# Shaping a Minibinder for a PilZ Domain-Containing Protein

The target, a PilZ domain-containing protein from Roseobacteraceae: MATICSYSQPAIATAPRLRLDLPCVINLTDTQVEAQLCNISYQGFAVRLLEGQDPFELAQMQSVTITGIGEFAVTARWRRDGKIGLAFLSKRGARPLLDAYFARTGEYPI

The starting design, an 85-residue minibinder: HNNLSKEDYEQLVEFMQDTKDMHEGGQAESFVDILMKVVTGKMSFKTGLKNFEKAMVYYEEKYEFSPEQLQKGENIRQILKRLAQ

Folding the sequences together gives this model.
Amino acid sequence: MATICSYSQPAIATAPRLRLDLPCVINLTDTQVEAQLCNISYQGFAVRLLEGQDPFELAQMQSVTITGIGEFAVTARWRRDGKIGLAFLSKRGARPLLDAYFARTGEYPI
Amino acid sequence: HNNLSKEDYEQLVEFMQDTKDMHEGGQAESFVDILMKVVTGKMSFKTGLKNFEKAMVYYEEKYEFSPEQLQKGENIRQILKRLAQ
């Protein structure tokens, strides 16, 4: 019988991100690109680029401004078909803005 | 004995969170499905390693991973490899 990890809490690992449809601006090193938020949590978020955007390297991404929530320094994790998975560069720095938005709307990532 | 340290568990969980949106509707097993089975004991570390390596090949072909995410993937592979011994 396999040993079961006592630290395991599957709900945390599989907790869904909150689906949100908010406009975003991706701030690159010298320009901006429009996107739409797909989902968000305290761990990170995903955005979808609008069609027809000029290509850019993931390393150019500095921050993302999410309408109604705020601006977040980010690091990209992955990209596919115009969708980009992002992590907060500083989760501690992101938390006050996320807390304020989730408290204001009453919707939390669960 | 539980071989999965807190540090290893946290890295597995973080990788699952980073890759939560990576799934192909039954075409390939997702990172979340593989690692959750490993963490809950429904899949051995040896089988988990094999399936994780297959998933890395498949998803690296489909997704553009950042260098940091590639390193995290290698870290997970090394954790599973160590635990499978």

The site has two parts. One is a largely uncharged loop near the target's N-terminus, including Cys5, Tyr7, Pro10 and Ala13. The other is a strand surface where Trp78 lies among the positively charged Arg77, Arg79, Arg80 and Lys83. All structures and binding effects described here are computed, not measured.

## The basic patch and the N-terminal loop

The first variant changes aspartate 21 to asparagine. In a binder loop, Asp21 hydrogen-bonds to the target's Asn39, rests against Trp78 and forms a salt bridge with Lys83. Predicted binding is far worse, and the change is dropped. The variant has no reliable placement on the target. Since asparagine keeps the shape but loses the charge, the salt bridge probably matters.

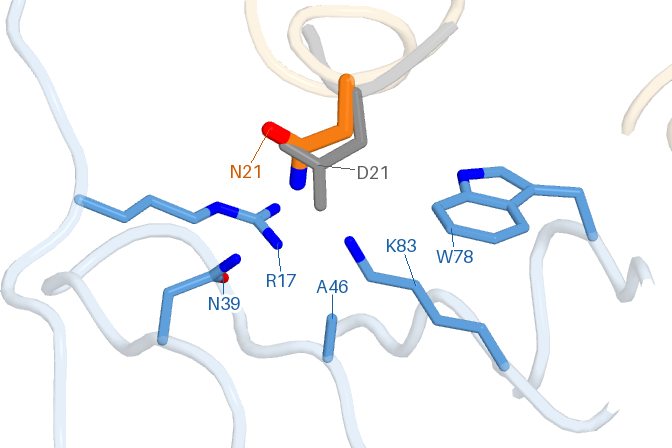
Aspartate 21 (gray) to asparagine (orange), overlaid on the earlier pose, with target Arg17, Asn39, Trp78 and Lys83 in blue. Here and below, any dashes link polar atoms that lie close in one sampled model; the text goes by what most predictions agree on, which may be fewer bonds.

Next comes lysine 6 to aspartate in helix 1, where Lys6 only grazes target Tyr7. This variant is one to drop, as it is expected to bind far worse. No dependable complex emerges, and so faint a contact does not explain the loss.

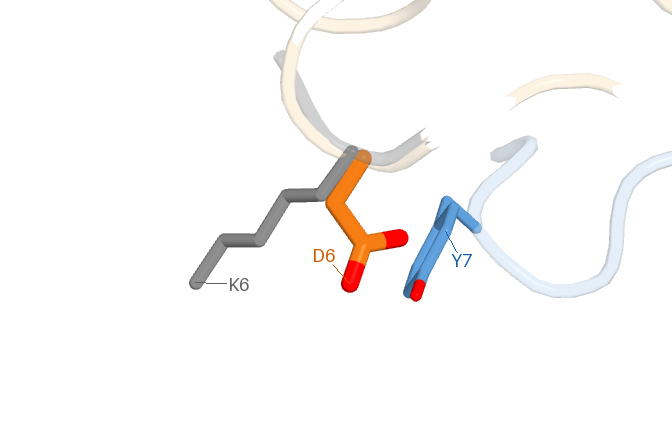
Lysine 6 to aspartate, overlaid near target Tyr7.

Glutamate 24 to lysine alters a loop residue that forms a salt bridge with target Arg80. The calculations indicate that this strongly disfavors complex formation. The binding geometry becomes uncertain, plausibly because attraction turns to repulsion.

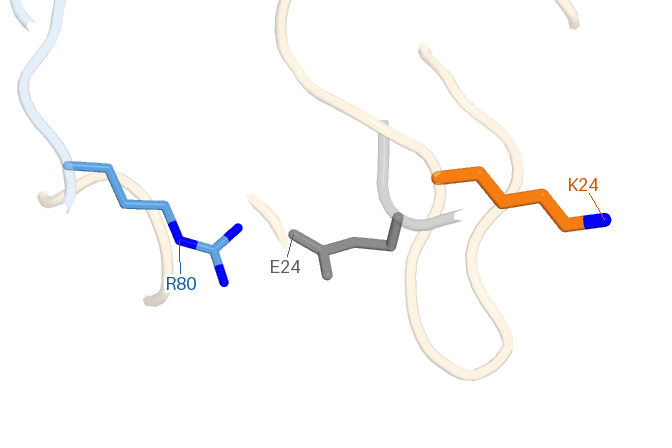
Glutamate 24 to lysine, overlaid near target Arg80.

Aspartate 18 to phenylalanine comes with glutamate 68 to aspartate. Asp18, in helix 1, pairs with target Arg77 and bonds through its backbone to Trp78; Glu68, in helix 4, brushes the same arginine. Carrying both, the binder is predicted to be much weaker than the best design so far. It cannot be placed confidently. Losing the ion pair is a likely cause, though neither change is isolated.

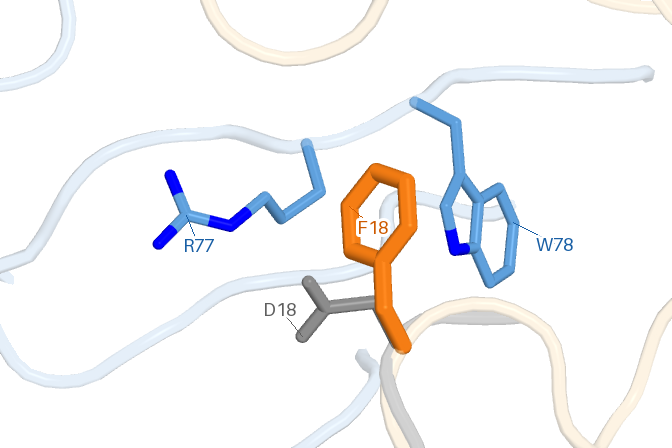
Aspartate 18 to phenylalanine, overlaid near target Arg77 and Trp78.

Lysine 6 to arginine and aspartate 21 to serine revisit the light touch on target Tyr7 and the contacts with Asn39, Trp78 and Lys83. The pair loses heavily in predicted binding. No convincing pose remains, which fits a need for charge at position 21, although Arg6 may contribute.

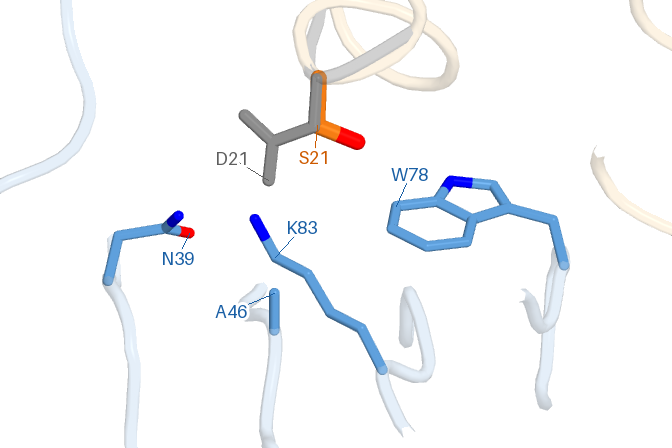
Aspartate 21 to serine, overlaid near target Asn39, Trp78 and Lys83.

Tyrosine 9 to isoleucine replaces a helix 1 ring lying against target Cys5 and Tyr7. The variant is discarded, with far worse modelled binding. Its placement is unresolved; a shorter, branched side chain may fail to cover that stretch of loop.

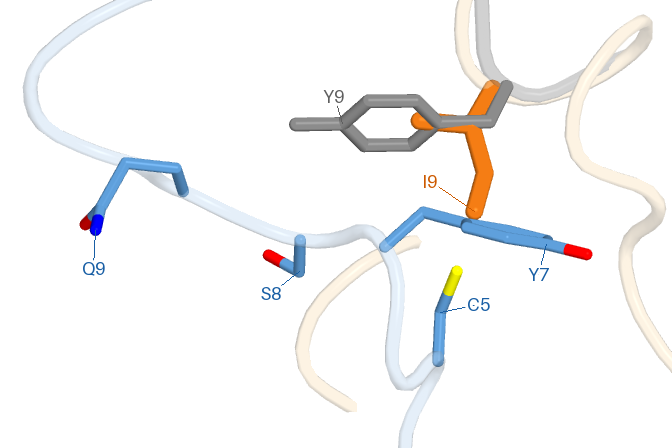
Tyrosine 9 to isoleucine, overlaid near target Cys5, Tyr7, Ser8 and Gln9.

Histidine 1 to glutamine accompanies glutamate 24 to tyrosine. The terminal His1 scarcely meets target Thr3, while Glu24 pairs with target Arg80. By calculation, the combination strongly disfavors the complex, so the starting design stands. There is no trustworthy pose, and the missing acid is the likelier, though unproven, cause.

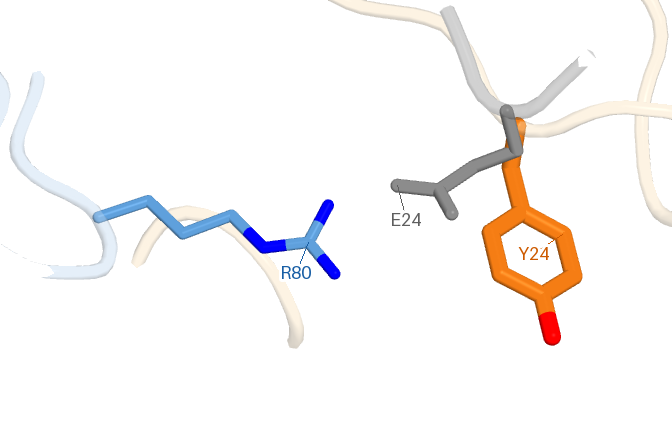
Glutamate 24 to tyrosine, overlaid near target Arg80.

## The helix faces and the loop after helix 1

Two changes fall in helix 4: glutamine 69 to valine and isoleucine 76 to serine. Gln69 leans on target Arg77, and Ile76 has no lasting target contact. With both, the binder is predicted to be stronger, and it becomes the best design so far.

Val69 still meets target Arg77. The binder's Lys20, Thr40 and Lys62 gain contacts with the target's Ala13 backbone, Gln9 and Arg80, respectively. Binder Leu4 leaves target Cys5, and binder Lys72 no longer sits close to Arg77. Relief of that repulsion may help, but neither change can be credited alone.

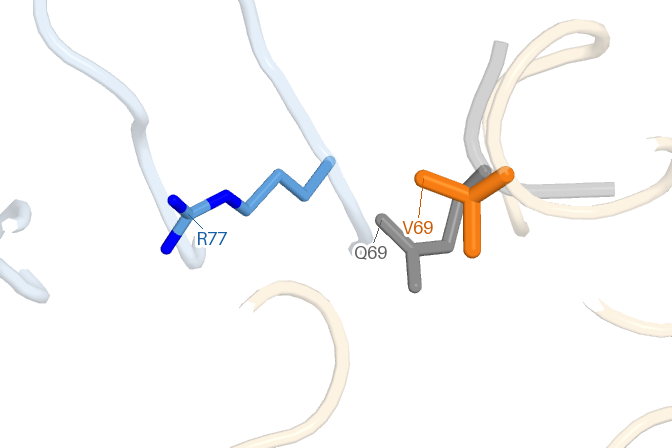
Glutamine 69 to valine beside target Arg77.

Valine 13 to tyrosine enlarges a helix 1 residue that now rests on target Pro10. The change is best called about neutral for predicted binding. The ring only skims target Ala13, Thr14 and Ala15, and gains and losses nearby seem to balance. Valine stays.

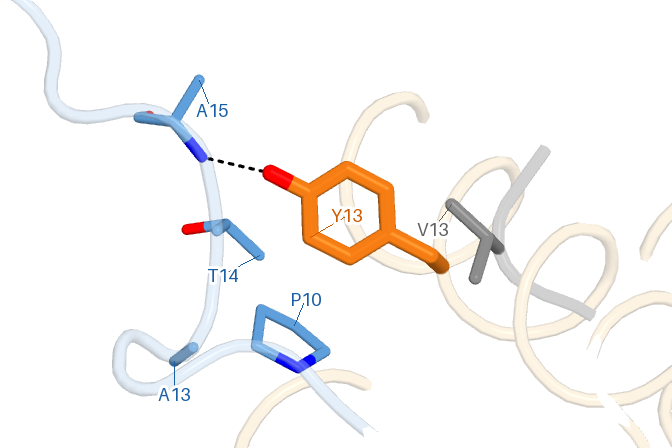
Valine 13 to tyrosine beside target Pro10, Ala13, Thr14 and Ala15.

Aspartate 18 to glutamate is paired with methionine 36 to glutamine. Asp18 bridges to target Arg77, while Met36, in helix 2, covers target Gln9, Pro10, Ala13 and Thr14. The variant shows no real computed gain or loss and is set aside. Glu18 preserves the salt bridge, and Gln36 hydrogen-bonds to the target backbone at Ala11 and Ala13, perhaps compensating for lost packing.

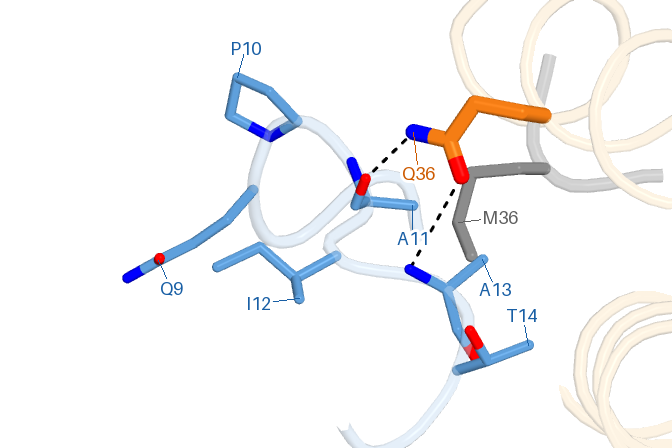
Methionine 36 to glutamine beside the target loop from Gln9 to Thr14.

Glutamate 24 to arginine returns to the partner of target Arg80. The calculations show the complex to be heavily disfavored, with no settled pose. Lysine, tyrosine and arginine all remove the negative charge here, suggesting that a long or polar side chain is not enough.

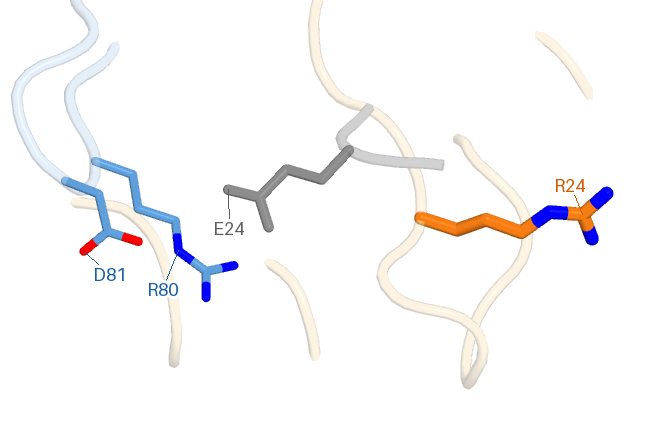
Glutamate 24 to arginine, overlaid near target Arg80 and Asp81.

Valine 13 to alanine trims the side chain facing target Pro10. The binder is expected to be about as strong as the best design so far, which is retained. The new alanine lightly touches target Ala13, and binder Met36 and Thr40 lose contact with target Gln9. Position 13 appears tolerant of size.

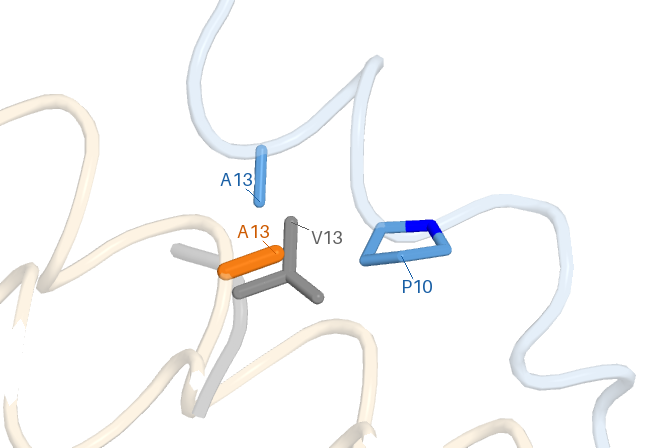
Valine 13 to alanine beside target Pro10 and Ala13.

Lysine 20 to glutamate reverses the charge of a loop residue that hydrogen-bonds to the target backbone at Ala13 and Ala15. This is a winner for predicted binding and is carried forward. Glu20 lies against the target's Thr14 and Arg17, forms salt bridges with Arg17 and Arg77, and bonds through its backbone to Trp78. An acid probably suits a position within reach of two arginines better than another positive charge does.

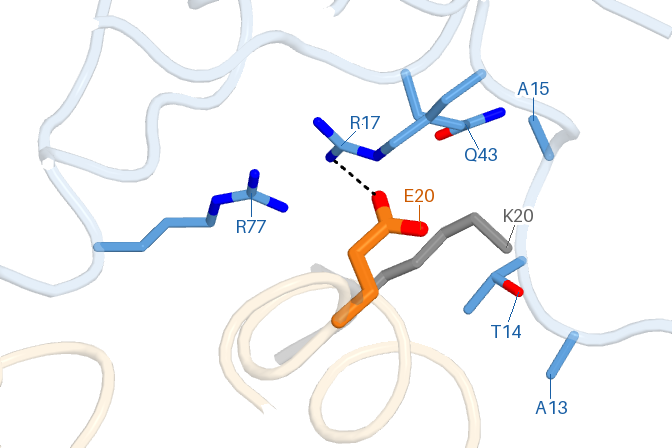
Lysine 20 to glutamate beside target Ala13, Thr14, Ala15, Arg17 and Arg77.

## The strand edge and the rim

Threonine 19 to methionine comes with phenylalanine 65 to leucine. Thr19, in helix 1, has no persistent target contact; Phe65, in a loop, sits against target Trp78. The variant is rejected, with far worse predicted binding. Leu65 only brushes target Arg77 and Trp78, and Met19 gains no stable contact. The pose shifts, separating binder Asp21 from target Arg17 and binder Lys62 from target Arg80. Lost aromatic packing could be responsible, but so could Met19.

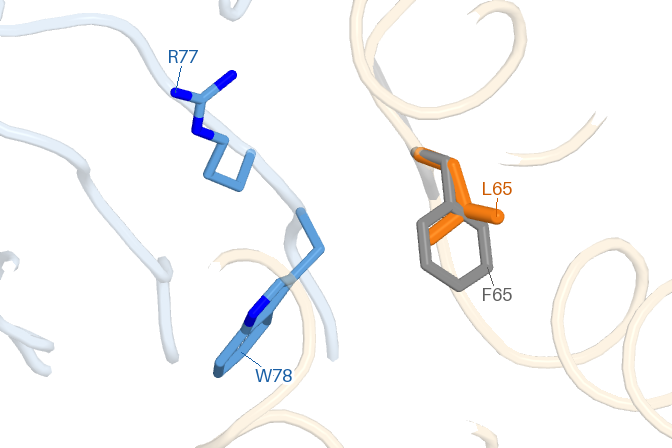
Phenylalanine 65 to leucine beside target Arg77 and Trp78.

Asparagine 3 to tyrosine joins glutamine 17 to valine. Asn3, in the opening loop, grazes target Ile4 and Cys5. Gln17, in helix 1, hydrogen-bonds to the target's Ala13 backbone and, through its own backbone, to Arg77. The calculations find the pair roughly neutral, and it is not adopted. Tyr3 makes no regular contact, Val17 meets target Gln43, and binder Ser66 gains a hydrogen bond to the target's Arg77 backbone, possibly offsetting the bonds lost.

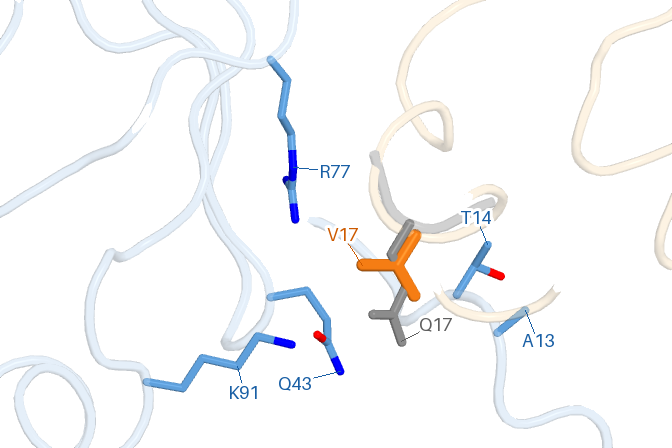
Glutamine 17 to valine beside target Ala13, Gln43 and Arg77.

Histidine 23 to methionine alters a loop residue without a consistent target partner. Carrying it, the binder is predicted to be little different, so histidine remains. Met23 just reaches target Arg80, apparently too lightly to matter.

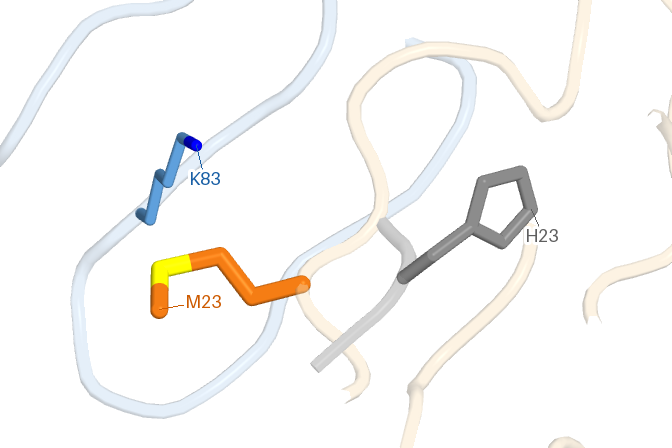
Histidine 23 to methionine beside target Lys83.

Threonine 19 to methionine is next combined with glycine 25 to lysine, in the following loop. Neither original residue steadily touches the target. The pair is a heavy loser in modelled binding and yields no reliable complex. Contacts do not explain this. Lysine might restrict the loop or add unwelcome charge, but Met19, present in two poor variants, is also suspect.

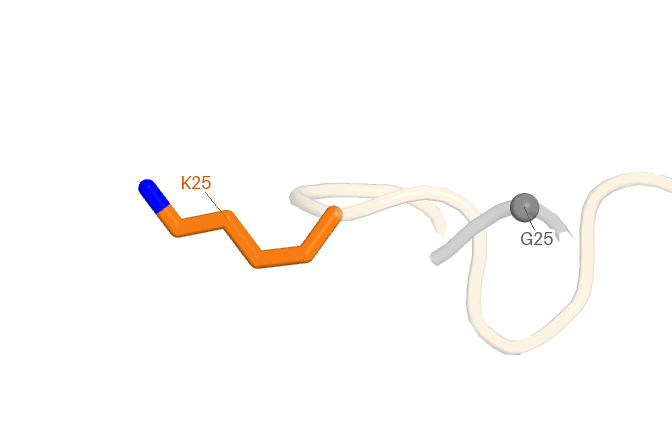
Glycine 25 to lysine, overlaid on the earlier pose, with no target residue close enough to draw.

Glutamate 64 to lysine changes a loop residue that lies against the target's Leu58 and Arg79, near the like-charged Glu57. It holds Arg79 by both a salt bridge and a backbone-to-backbone hydrogen bond. The variant is dropped because computed binding is far worse. Lys64 keeps the backbone bond and pairs with target Glu57, but this apparently cannot replace the packing and the Arg79 bridge.

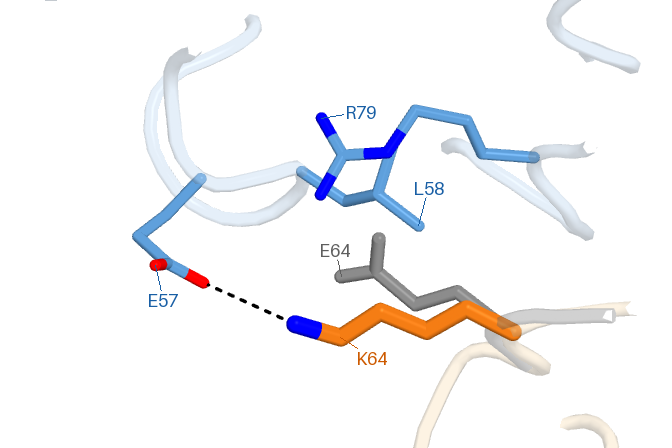
Glutamate 64 to lysine beside target Glu57, Leu58 and Arg79.

## The whole interface

The best design overall carries lysine 20 to glutamate, glutamine 69 to valine and isoleucine 76 to serine. It is predicted to bind far better than the start, with a confidently modelled interface.

Its sequence: HNNLSKEDYEQLVEFMQDTEDMHEGGQAESFVDILMKVVTGKMSFKTGLKNFEKAMVYYEEKYEFSPEVLQKGENSRQILKRLAQ

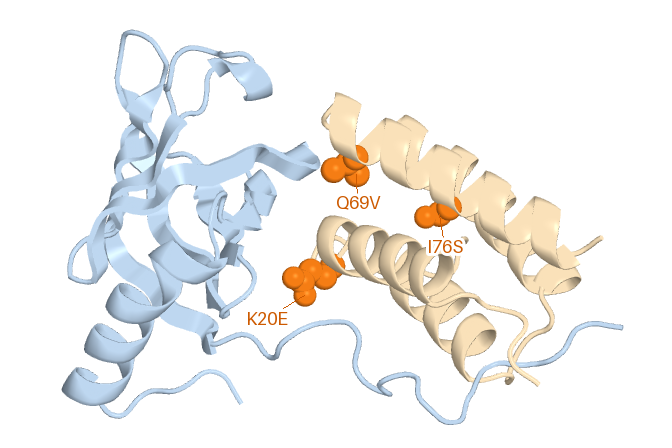
The final complex, with the target pale blue, the binder pale orange and the side chains that differ from the start as orange spheres.

The predictions favor a binder that meets this target's positive charges with acids: Glu20 for the target's Arg17 and Arg77, Asp21 for its Arg17 and Lys83, Glu24 for its Arg80, and Glu64 for its Arg79. Either acid appears acceptable at binder position 18.

They also favor keeping the packing around these charges. Binder Met22, Tyr63 and Phe65 surround target Trp78, binder Tyr9 lies against the target's N-terminal loop, and the backbones of Glu64 and Ser66 bond to the target strand. Val69 and Ser76 are favored as a pair, while binder positions 3, 13, 17, 23 and 36 tolerate the replacements tried.

The changes to avoid are those that remove the acids or put positive charges opposite the target's arginines. The predictions also warn against aspartate at position 6, isoleucine at position 9, and Met19 combined with either Leu65 or Lys25.